The landmark of this site is a tryptophan in a loop of the target, UPF0102 protein Greene101449_662 from Candidatus Peregrinibacteria. The site also takes in leucines and a tyrosine on strands, plus stretches of helix. The binder is a nanobody, numbered sequentially along its chain. All structures here are models, and every effect on binding is predicted from them rather than measured.

Target sequence: MADHLITGRNGEDVAMRYLLTSGYGLLGRNVRIARDELDLIVYDPVDGVIVFVEVKSRTINDPDFTPLLNFTDDKRACVARAAQRWIADQEKEWGWRIDLVLVAEGKVIDHLKDVNN

Starting nanobody: QVKLEESGGGLVQAGGSLRLSCAASERIPGINSAAWFRQAPGAEREFVAVINWDDGETYYADSVKGRFTISRDNAKVTVYLQMNNLKREDTAVYFCAVLEIYSSSRLSYIFHYWGQGTQVTVSS

This is the structural model for those sequences.
Amino acid sequence: MADHLITGRNGEDVAMRYLLTSGYGLLGRNVRIARDELDLIVYDPVDGVIVFVEVKSRTINDPDFTPLLNFTDDKRACVARAAQRWIADQEKEWGWRIDLVLVAEGKVIDHLKDVNN
Amino acid sequence: QVKLEESGGGLVQAGGSLRLSCAASERIPGINSAAWFRQAPGAEREFVAVINWDDGETYYADSVKGRFTISRDNAKVTVYLQMNNLKREDTAVYFCAVLEIYSSSRLSYIFHYWGQGTQVTVSS
């Protein structure tokens, strides 16, 4: 019980299971592209697009968390750059977006779609 | 060419049951998962249930938990949806979907297959 409240790895596992239970297909986790890292890469079969999911966890040690405040312009640019490079490696030109999944206390508390605008 | 064919839809009174079937025309070696989605008139297609092929784990939309059961026949790619205690809001076209994925960290081949849909109508 307590172990699930303290690790960022547990937050990624929670987000991954949430996405699977929402019908997404998992393509990759913790994928390194040059110096950047993509947390989760999933396929949205309804929209037919690739979704790069950034996972943000709140723990007891991080109680005041505003999702978009902590997804900075620099971080957004890094994720978008890595996403574009991953997409370029594919055999097909996929549509794609970046989503933000927020995890607190072992649960997904919000899923913000298309945060890269 | 893989084709998915749904069957088992129809008209049923509220509180009734239906069993949907979805059969693939051939084996799908890289099958990742199979799912049911539904679409009511004027609405977006929504997730209903999924079964992961490797471990058999199942997941359901909240609106159908406890009433619907997804299952499979591994020998053929055949997927079932047992729908019990049907409600008017379950009225929709139900679509079977199969994801076939071959993936590494940098390259994925994704094939998704959709059935043509089968109508489920729940009357009072």
């Amino acid at each position: 019980m307590a172990d699930h409240l303290i690790t960022g790895r547990n937050g990624e596992d929670v987000a991954m299971r949430y996405l699977l239970t929402s019908g997404y297909g998992l393509l990759g986790r913790n994928v390194r592209i040059a110096r950047d890292e993509l947390d989760l890469i999933v396929y949205d079969p309804v929209d037919g697009v690739i979704v790069f999911v950034e996972v943000k966890s709140r723990t007891i040690n991080d109680p005041d968390f505003t999702p978009l405040l902590n997804f900075t312009d620099d971080k957004r640019a890094c994720v978008a750059r890595a996403a574009q490079r991953w997409i370029a490696d594919q055999e097909k030109e996929w549509g794609w977006r970046i989503d933000l999944v927020l995890v607190a206390e072992g649960k997904v508390i919000d899923h913000l779609k298309d945060v890269n605008n | 060419q893989v084709k998915l064919e749904e069957s088992g839809g129809g008209l049923v009174q509220a509180g009734g049951s239906l069993r949907l079937s979805c059969a693939a025309s051939e084996r799908i070696p890289g099958i990742n998962s199979a799912a049911w989605f539904r679409q009511a008139p004027g609405a977006e297609r929504e997730f209903v249930a999924v079964i992961n092929w490797d471990d058999g784990e199942t997941y359901y939309a909240d609106s159908v938990k406890g009433r619907f059961t997804i299952s499979r026949d591994n020998a053929k790619v055949t997927v079932y949806l047992q729908m019990n205690n049907l409600k008017r809001e379950d009225t929709a076209v139900y679509f079977c979907a199969v994801l076939e994925i071959y993936s590494s960290s940098r390259l994925s081949y994704i094939f998704h297959y959709w059935g043509q849909g089968t109508q489920v109508t729940v009357s009072s």

That tryptophan is the target's W94. Initially, the binder's CDR3 covers it along with L27, Y43 and the W86–E91 stretch, while binder Y59 and F47 sit near target T21. Each step makes swaps in the running best and is compared with it.

## Step 1: L99F/I110V

Both swaps are in CDR3. Binder L99 rests against target Y43, and binder I110 lies against target L27, Y43 and W94. Predicted affinity is lower, and the starting design stays.

The variant has no reliable modelled pose, so its contacts are unknown. Both replacements are hydrophobic, which suggests that shape matters here, but either the bulkier phenylalanine or the shorter valine could be responsible.

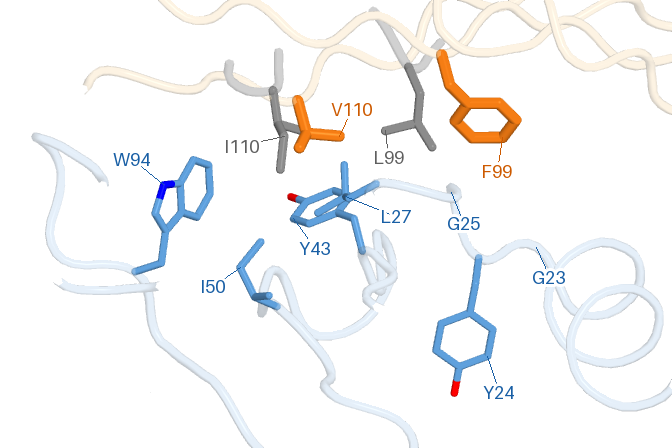
L99F/I110V near target L27, Y43 and W94, with old side chains in gray, new ones in orange and target residues in blue. Throughout, dashed lines are the polar contacts of just the one model drawn; the description keeps to bonds found in a majority of the models.

## Step 2: Y59F/I110D

In CDR2, Y59 hydrogen-bonds to target R17 and contacts T21, while binder I110 has the same hydrophobic neighbors as before. The pair is predicted to destabilize the complex and is dropped.

Again the model cannot place the binder with confidence. Phenylalanine lacks the hydroxyl for a hydrogen bond, and aspartate would bring a charge among nonpolar side chains. Either could hurt.

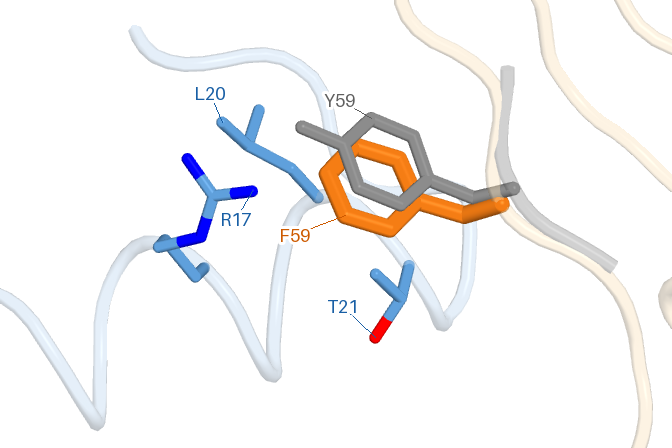
Y59F beside target R17, L20 and T21, with the variant laid onto the earlier pose.

## Step 3: S105Y/S108D

These are both CDR3 serines. S105 touches target V31 and has a backbone hydrogen bond with W86; S108 touches target W86 and has one with Q90. With both replaced, predicted affinity falls, so the starting design remains the running best.

No dependable pose emerges. Small residues may let this loop approach closely enough for its backbone to bond, and either a large ring or a carboxylate could interfere.

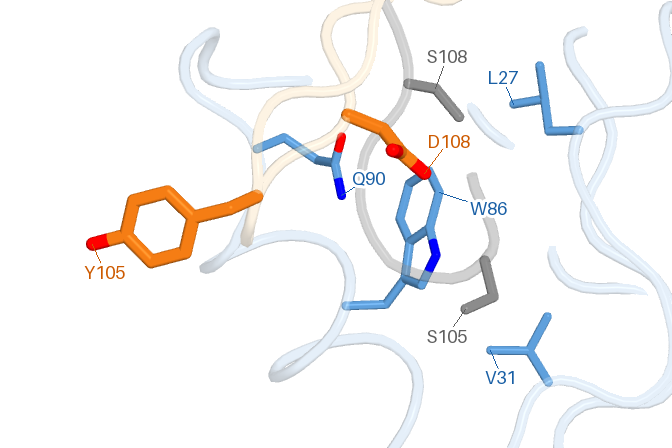
S105Y/S108D with target L27, V31, W86 and Q90.

## Step 4: N52L

N52, in CDR2, has no consistent contact with the target. Leucine here is predicted to stabilize the complex greatly, and this variant becomes the running best.

L52 meets target L20, a helix residue, and the nanobody settles into a different position. Binder N32 now hydrogen-bonds to the backbone of target L26, and binder R106 to the backbone of target D89 and Q90. In exchange, binder F47 leaves target S22 and G23, and binder Y59 leaves T21. The likely driver is that an idle polar side chain has become a hydrophobic partner for L20, though the repositioning probably contributes too.

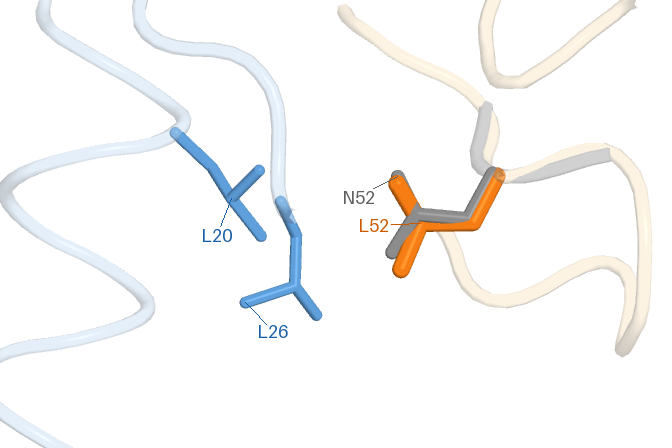
N52L with target L20 and L26, the old binder laid onto the new pose.

## Step 5: Y109R

In the new arrangement, CDR3 residue Y109 only grazes target W94. Arginine leaves predicted affinity about where it was, and the swap is not kept.

R109 also just brushes W94, while binder S108 gains contact with target E91. Neither side chain at 109 engages much in this pose, which probably explains the indifference.

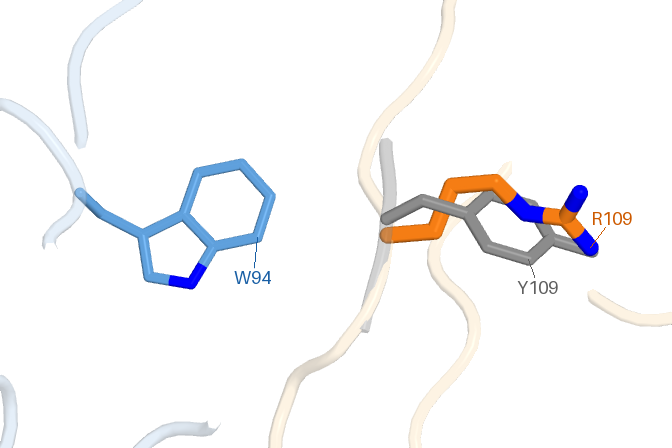
Y109R beside target W94.

## Step 6: H112Q

H112, near the end of CDR3, lies against target P45. The swap is predicted neither to stabilize nor to destabilize the complex appreciably, so histidine stays.

Glutamine keeps the P45 contact. Binder L107 gains a backbone hydrogen bond with target W94 and binder S108 reaches E91, while binder L99 loses target G25. A polar residue of similar size seems to serve equally well against the proline.

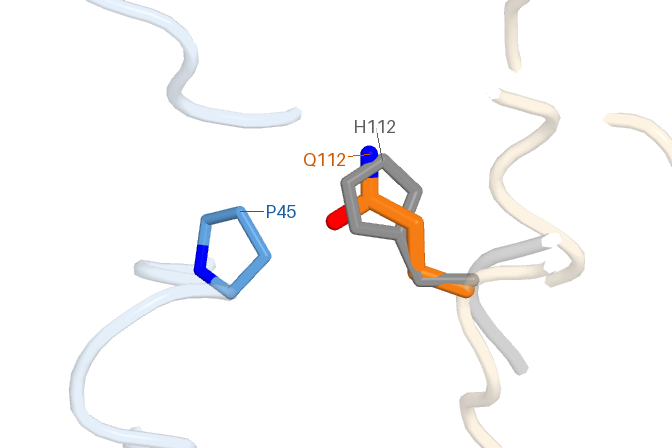
H112Q next to target P45.

## Step 7: R106S/Y109R

Binder R106 hydrogen-bonds to the backbone of target D89 and Q90 and contacts Q90 and E91; binder Y109 skims W94. Predicted affinity is essentially unchanged, as is the running best.

The interface rearranges nonetheless. S106 hardly reaches target D89, but R109 now forms a salt bridge with target E91, and the binder's S108 backbone bonds to that residue's backbone. Binder L99 trades target Y43 for L27, while the hydrogen bonds from binder N32 to L26 and binder L107 to Q90 disappear. Gains and losses appear to cancel.

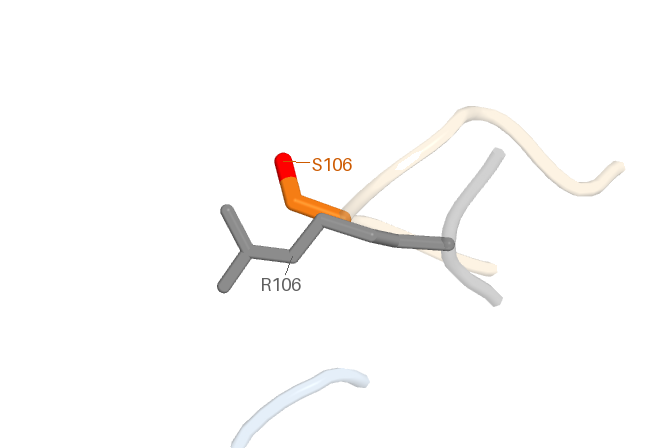
R106S, with the old binder laid onto the new pose and no target residue close enough to draw.

## Step 8: I110Y

Binder I110 now sits against target Y43 and W94. Tyrosine alone is predicted to destabilize the complex severely and is discarded.

The model offers no trustworthy pose, but this time a single swap is responsible. The space by these aromatic rings probably suits a compact, branched side chain and cannot take a long ring with a polar tip.

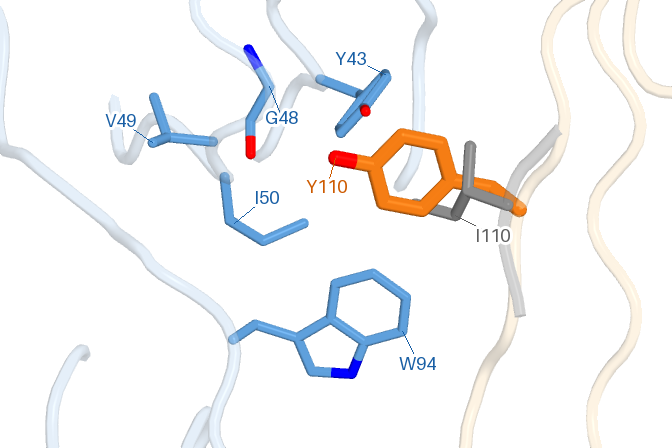
I110Y among target Y43, I50 and W94, with the variant laid onto the earlier pose.

## Step 9: N32E/I110K

N32, in CDR1, hydrogen-bonds to the target's L26 backbone, and binder I110 contacts Y43 and W94. Predicted affinity is much lower, and neither swap is carried forward.

The binder's placement is uncertain. A charged lysine in the hydrophobic spot at 110 is a natural suspect, but the effect of the glutamate cannot be separated from it.

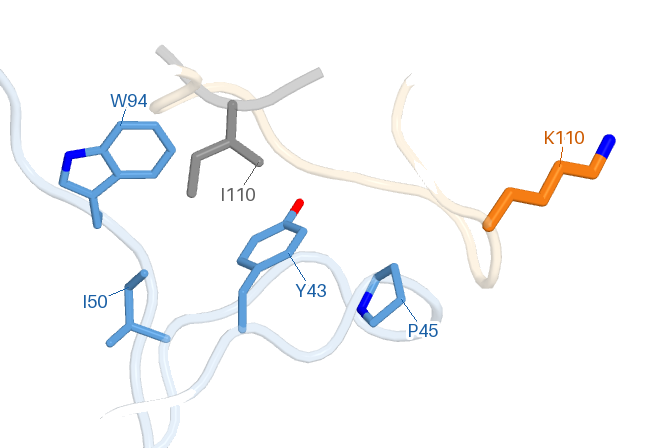
I110K near target Y43, P45, I50 and W94, with the variant laid onto the earlier pose.

## Step 10: H112Y

Binder H112 still rests on target P45. Tyrosine lowers predicted affinity, so the running best holds.

Y112 keeps the proline contact, but binder L99 loses target Y43. Since glutamine was tolerated, the larger ring may be nudging CDR3 out of place. That is tentative, because step 7 lost the same contact at no net cost.

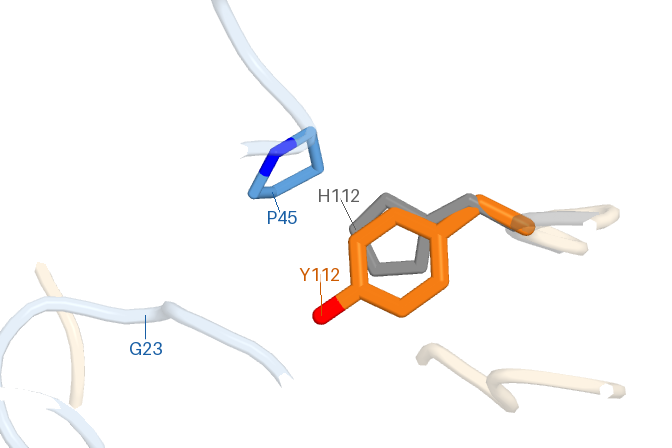
H112Y with target G23 and P45.

## Step 11: L52Y/L99N/Y109F

Binder L52 contacts target L20, binder L99 contacts G25 and Y43, and binder Y109 lightly touches W94. Together the swaps are predicted to destabilize the complex strongly, and all are dropped.

There is no convincing pose to inspect. Two hydrophobic contacts change at once, one leucine growing into a ring and the other turning polar. Those look riskier than removing a hydroxyl at 109, though none is isolated.

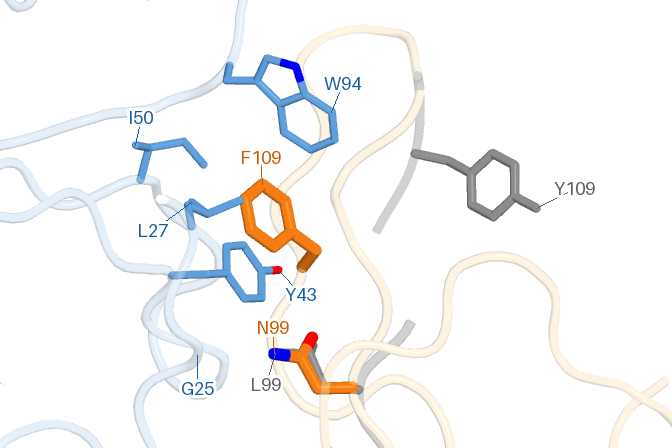
L99N/Y109F near target G25, L27, Y43 and W94, with the variant laid onto the earlier pose.

## Step 12: N32S/Y109N

Binder N32 bonds to the backbone of target L26, while binder Y109 makes only glancing contact with W94. The variant has lower predicted affinity and is set aside.

S32 loses the hydrogen bond and scarcely reaches L26. N109 gains one to target K92, and binder S108 and I110 pick up target E91 and L27, respectively. The lost bond may matter, but it also vanished in step 7, so the contacts do not clearly explain the decline.

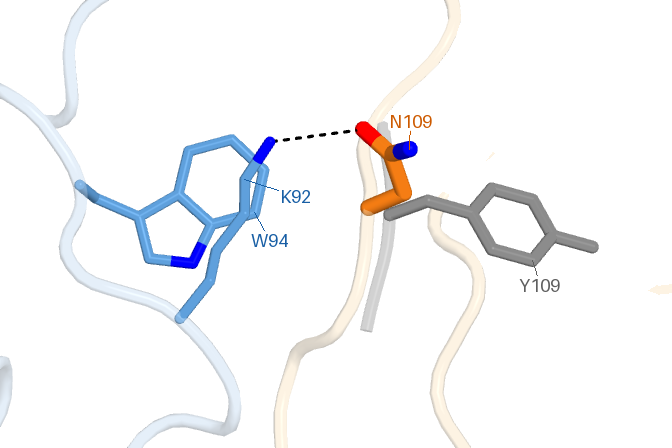
Y109N with target K92 and W94.

## Step 13: S108L

Binder S108 makes only faint contact with target E91 and W94. With leucine, predicted affinity drops sharply, so serine is retained.

L108 does nestle against target W86 and W94. However, binder R106 loses its hydrogen bonds to the D89 and Q90 backbone, gaining a backbone bond with E91 instead. The added bulk probably forces the loop into a poorer fit, so an extra hydrophobic contact need not pay off.

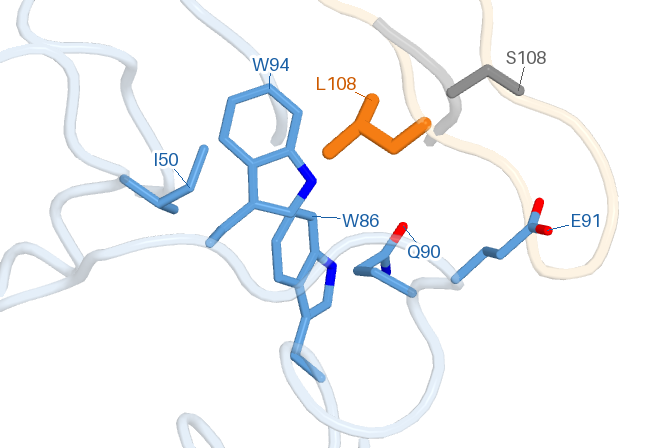
S108L among target I50, W86, Q90, E91 and W94.

## Step 14: R106A

Binder R106 bonds to the backbone of target D89 and Q90 and lies along Q90 and E91. Trimming it to alanine makes little difference to predicted affinity, and the swap is not adopted.

A106 keeps only the Q90 contact. The arginine's hydrogen bonds apparently add little, perhaps because water serves as well at an exposed site. Their loss is therefore unlikely to explain step 13 by itself.

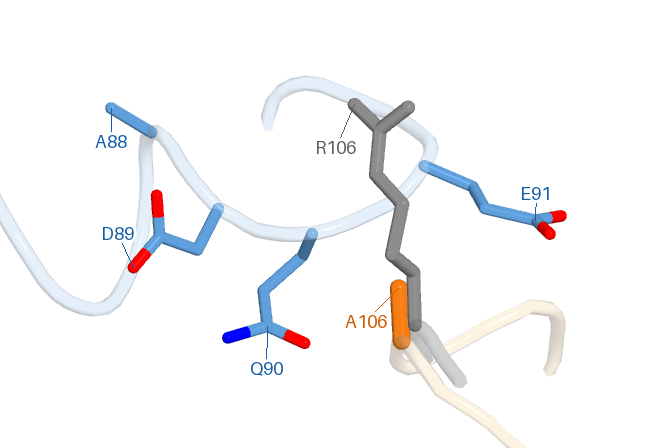
R106A beside target A88, D89, Q90 and E91.

## Step 15: R106S/L107K/Y109R

Binder R106 and Y109 start as in step 7. Between them, L107 touches target Q90 and W94 and has backbone hydrogen bonds with Q90 and E91. The trio is predicted to stabilize the complex and becomes the running best.

The binder repositions. K107 hydrogen-bonds to the backbone of target A88 and runs along D89, Q90 and E91, R109 forms a salt bridge with E91, and S106 has no stable partner. Binder F47 gains target L20 and G23, and binder L99 gains L27, while binder N32 loses its L26 bond and binder I110 leaves Y43.

Step 7 differed only in lacking L107K, so lysine earns the credit in this background. Its positive charge plausibly suits the end of a helix, with exposed carbonyls and acidic residues nearby.

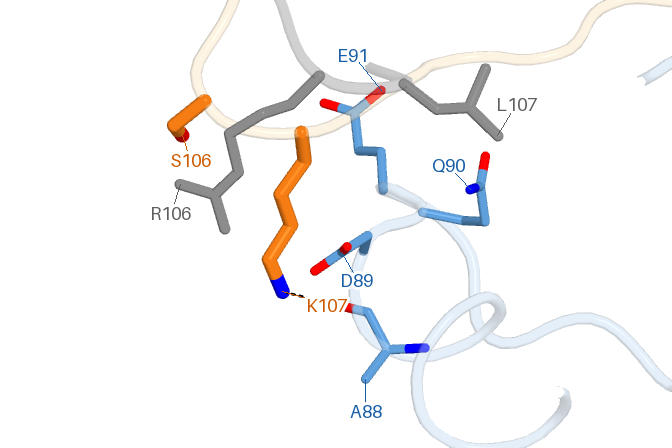
R106S/L107K with target A88, D89, Q90 and E91, the old binder laid onto the new pose.

## Step 16: N32E/I101M

Binder N32 now only brushes target L26, and I101, in CDR3, rests against target L27. Predicted affinity is higher, and both swaps are kept.

E32 and M101 touch the same residues as their predecessors, so the contacts do not explain the gain. Flexible methionine may fit L27 better, but neither swap was tried alone. Glutamate's acceptance here also points toward I110K as the problem in step 9, although the pose has changed since.

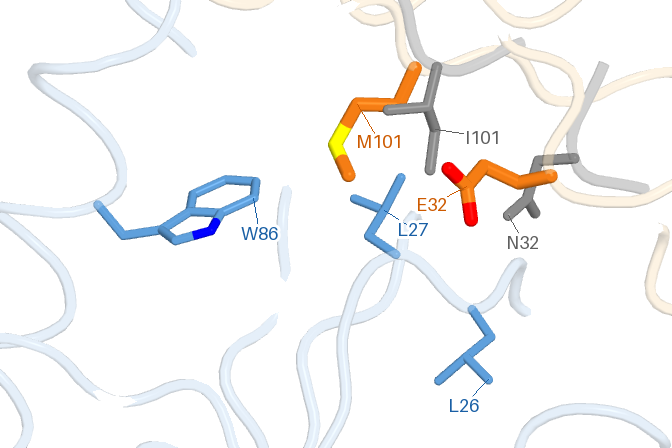
N32E/I101M with target L26, L27 and W86.

## The resulting design

The overall best carries N32E/N52L/I101M/R106S/L107K/Y109R. Its interface is modelled with confidence, and its predicted affinity is far higher than that of the starting nanobody.

Final sequence: QVKLEESGGGLVQAGGSLRLSCAASERIPGIESAAWFRQAPGAEREFVAVILWDDGETYYADSVKGRFTISRDNAKVTVYLQMNNLKREDTAVYFCAVLEMYSSSSKSRIFHYWGQGTQVTVSS

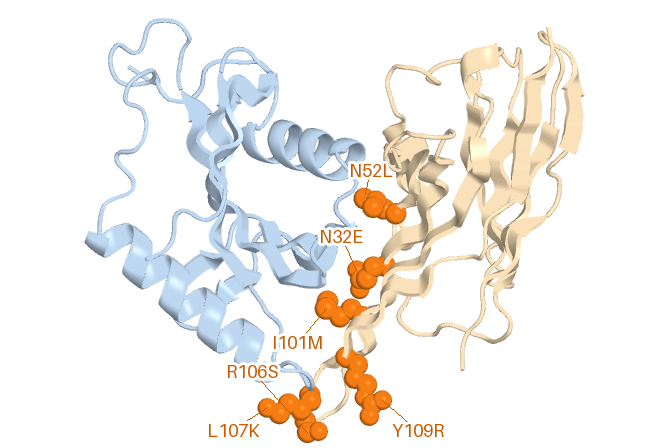
The whole final complex, with the target in pale blue, the binder in pale orange and side chains that differ from the start as orange spheres.

## What this target wants

The predictions favor hydrophobic cover on two patches. Target L20 takes binder L52, the largest gain, flanked by binder F47 and Y59. Target L27, Y43, W86 and W94 are covered by the binder's aliphatic L99 and I110, with M101 beside them. Every variant that replaced I110 fared worse, though only tyrosine was tested alone.

Along target A88–E91, the models favor positive charge: lysine at binder 107, accompanied by arginine at 109 pairing with E91. Binder 108 is best left as a small serine whose backbone can bond to the target, while 106 tolerates a short side chain. Against target P45, histidine or glutamine serves at binder 112.

The predictions argue against extra bulk at binder 108, 110 and 112 and, less certainly, against charge at 110 or polarity at 99.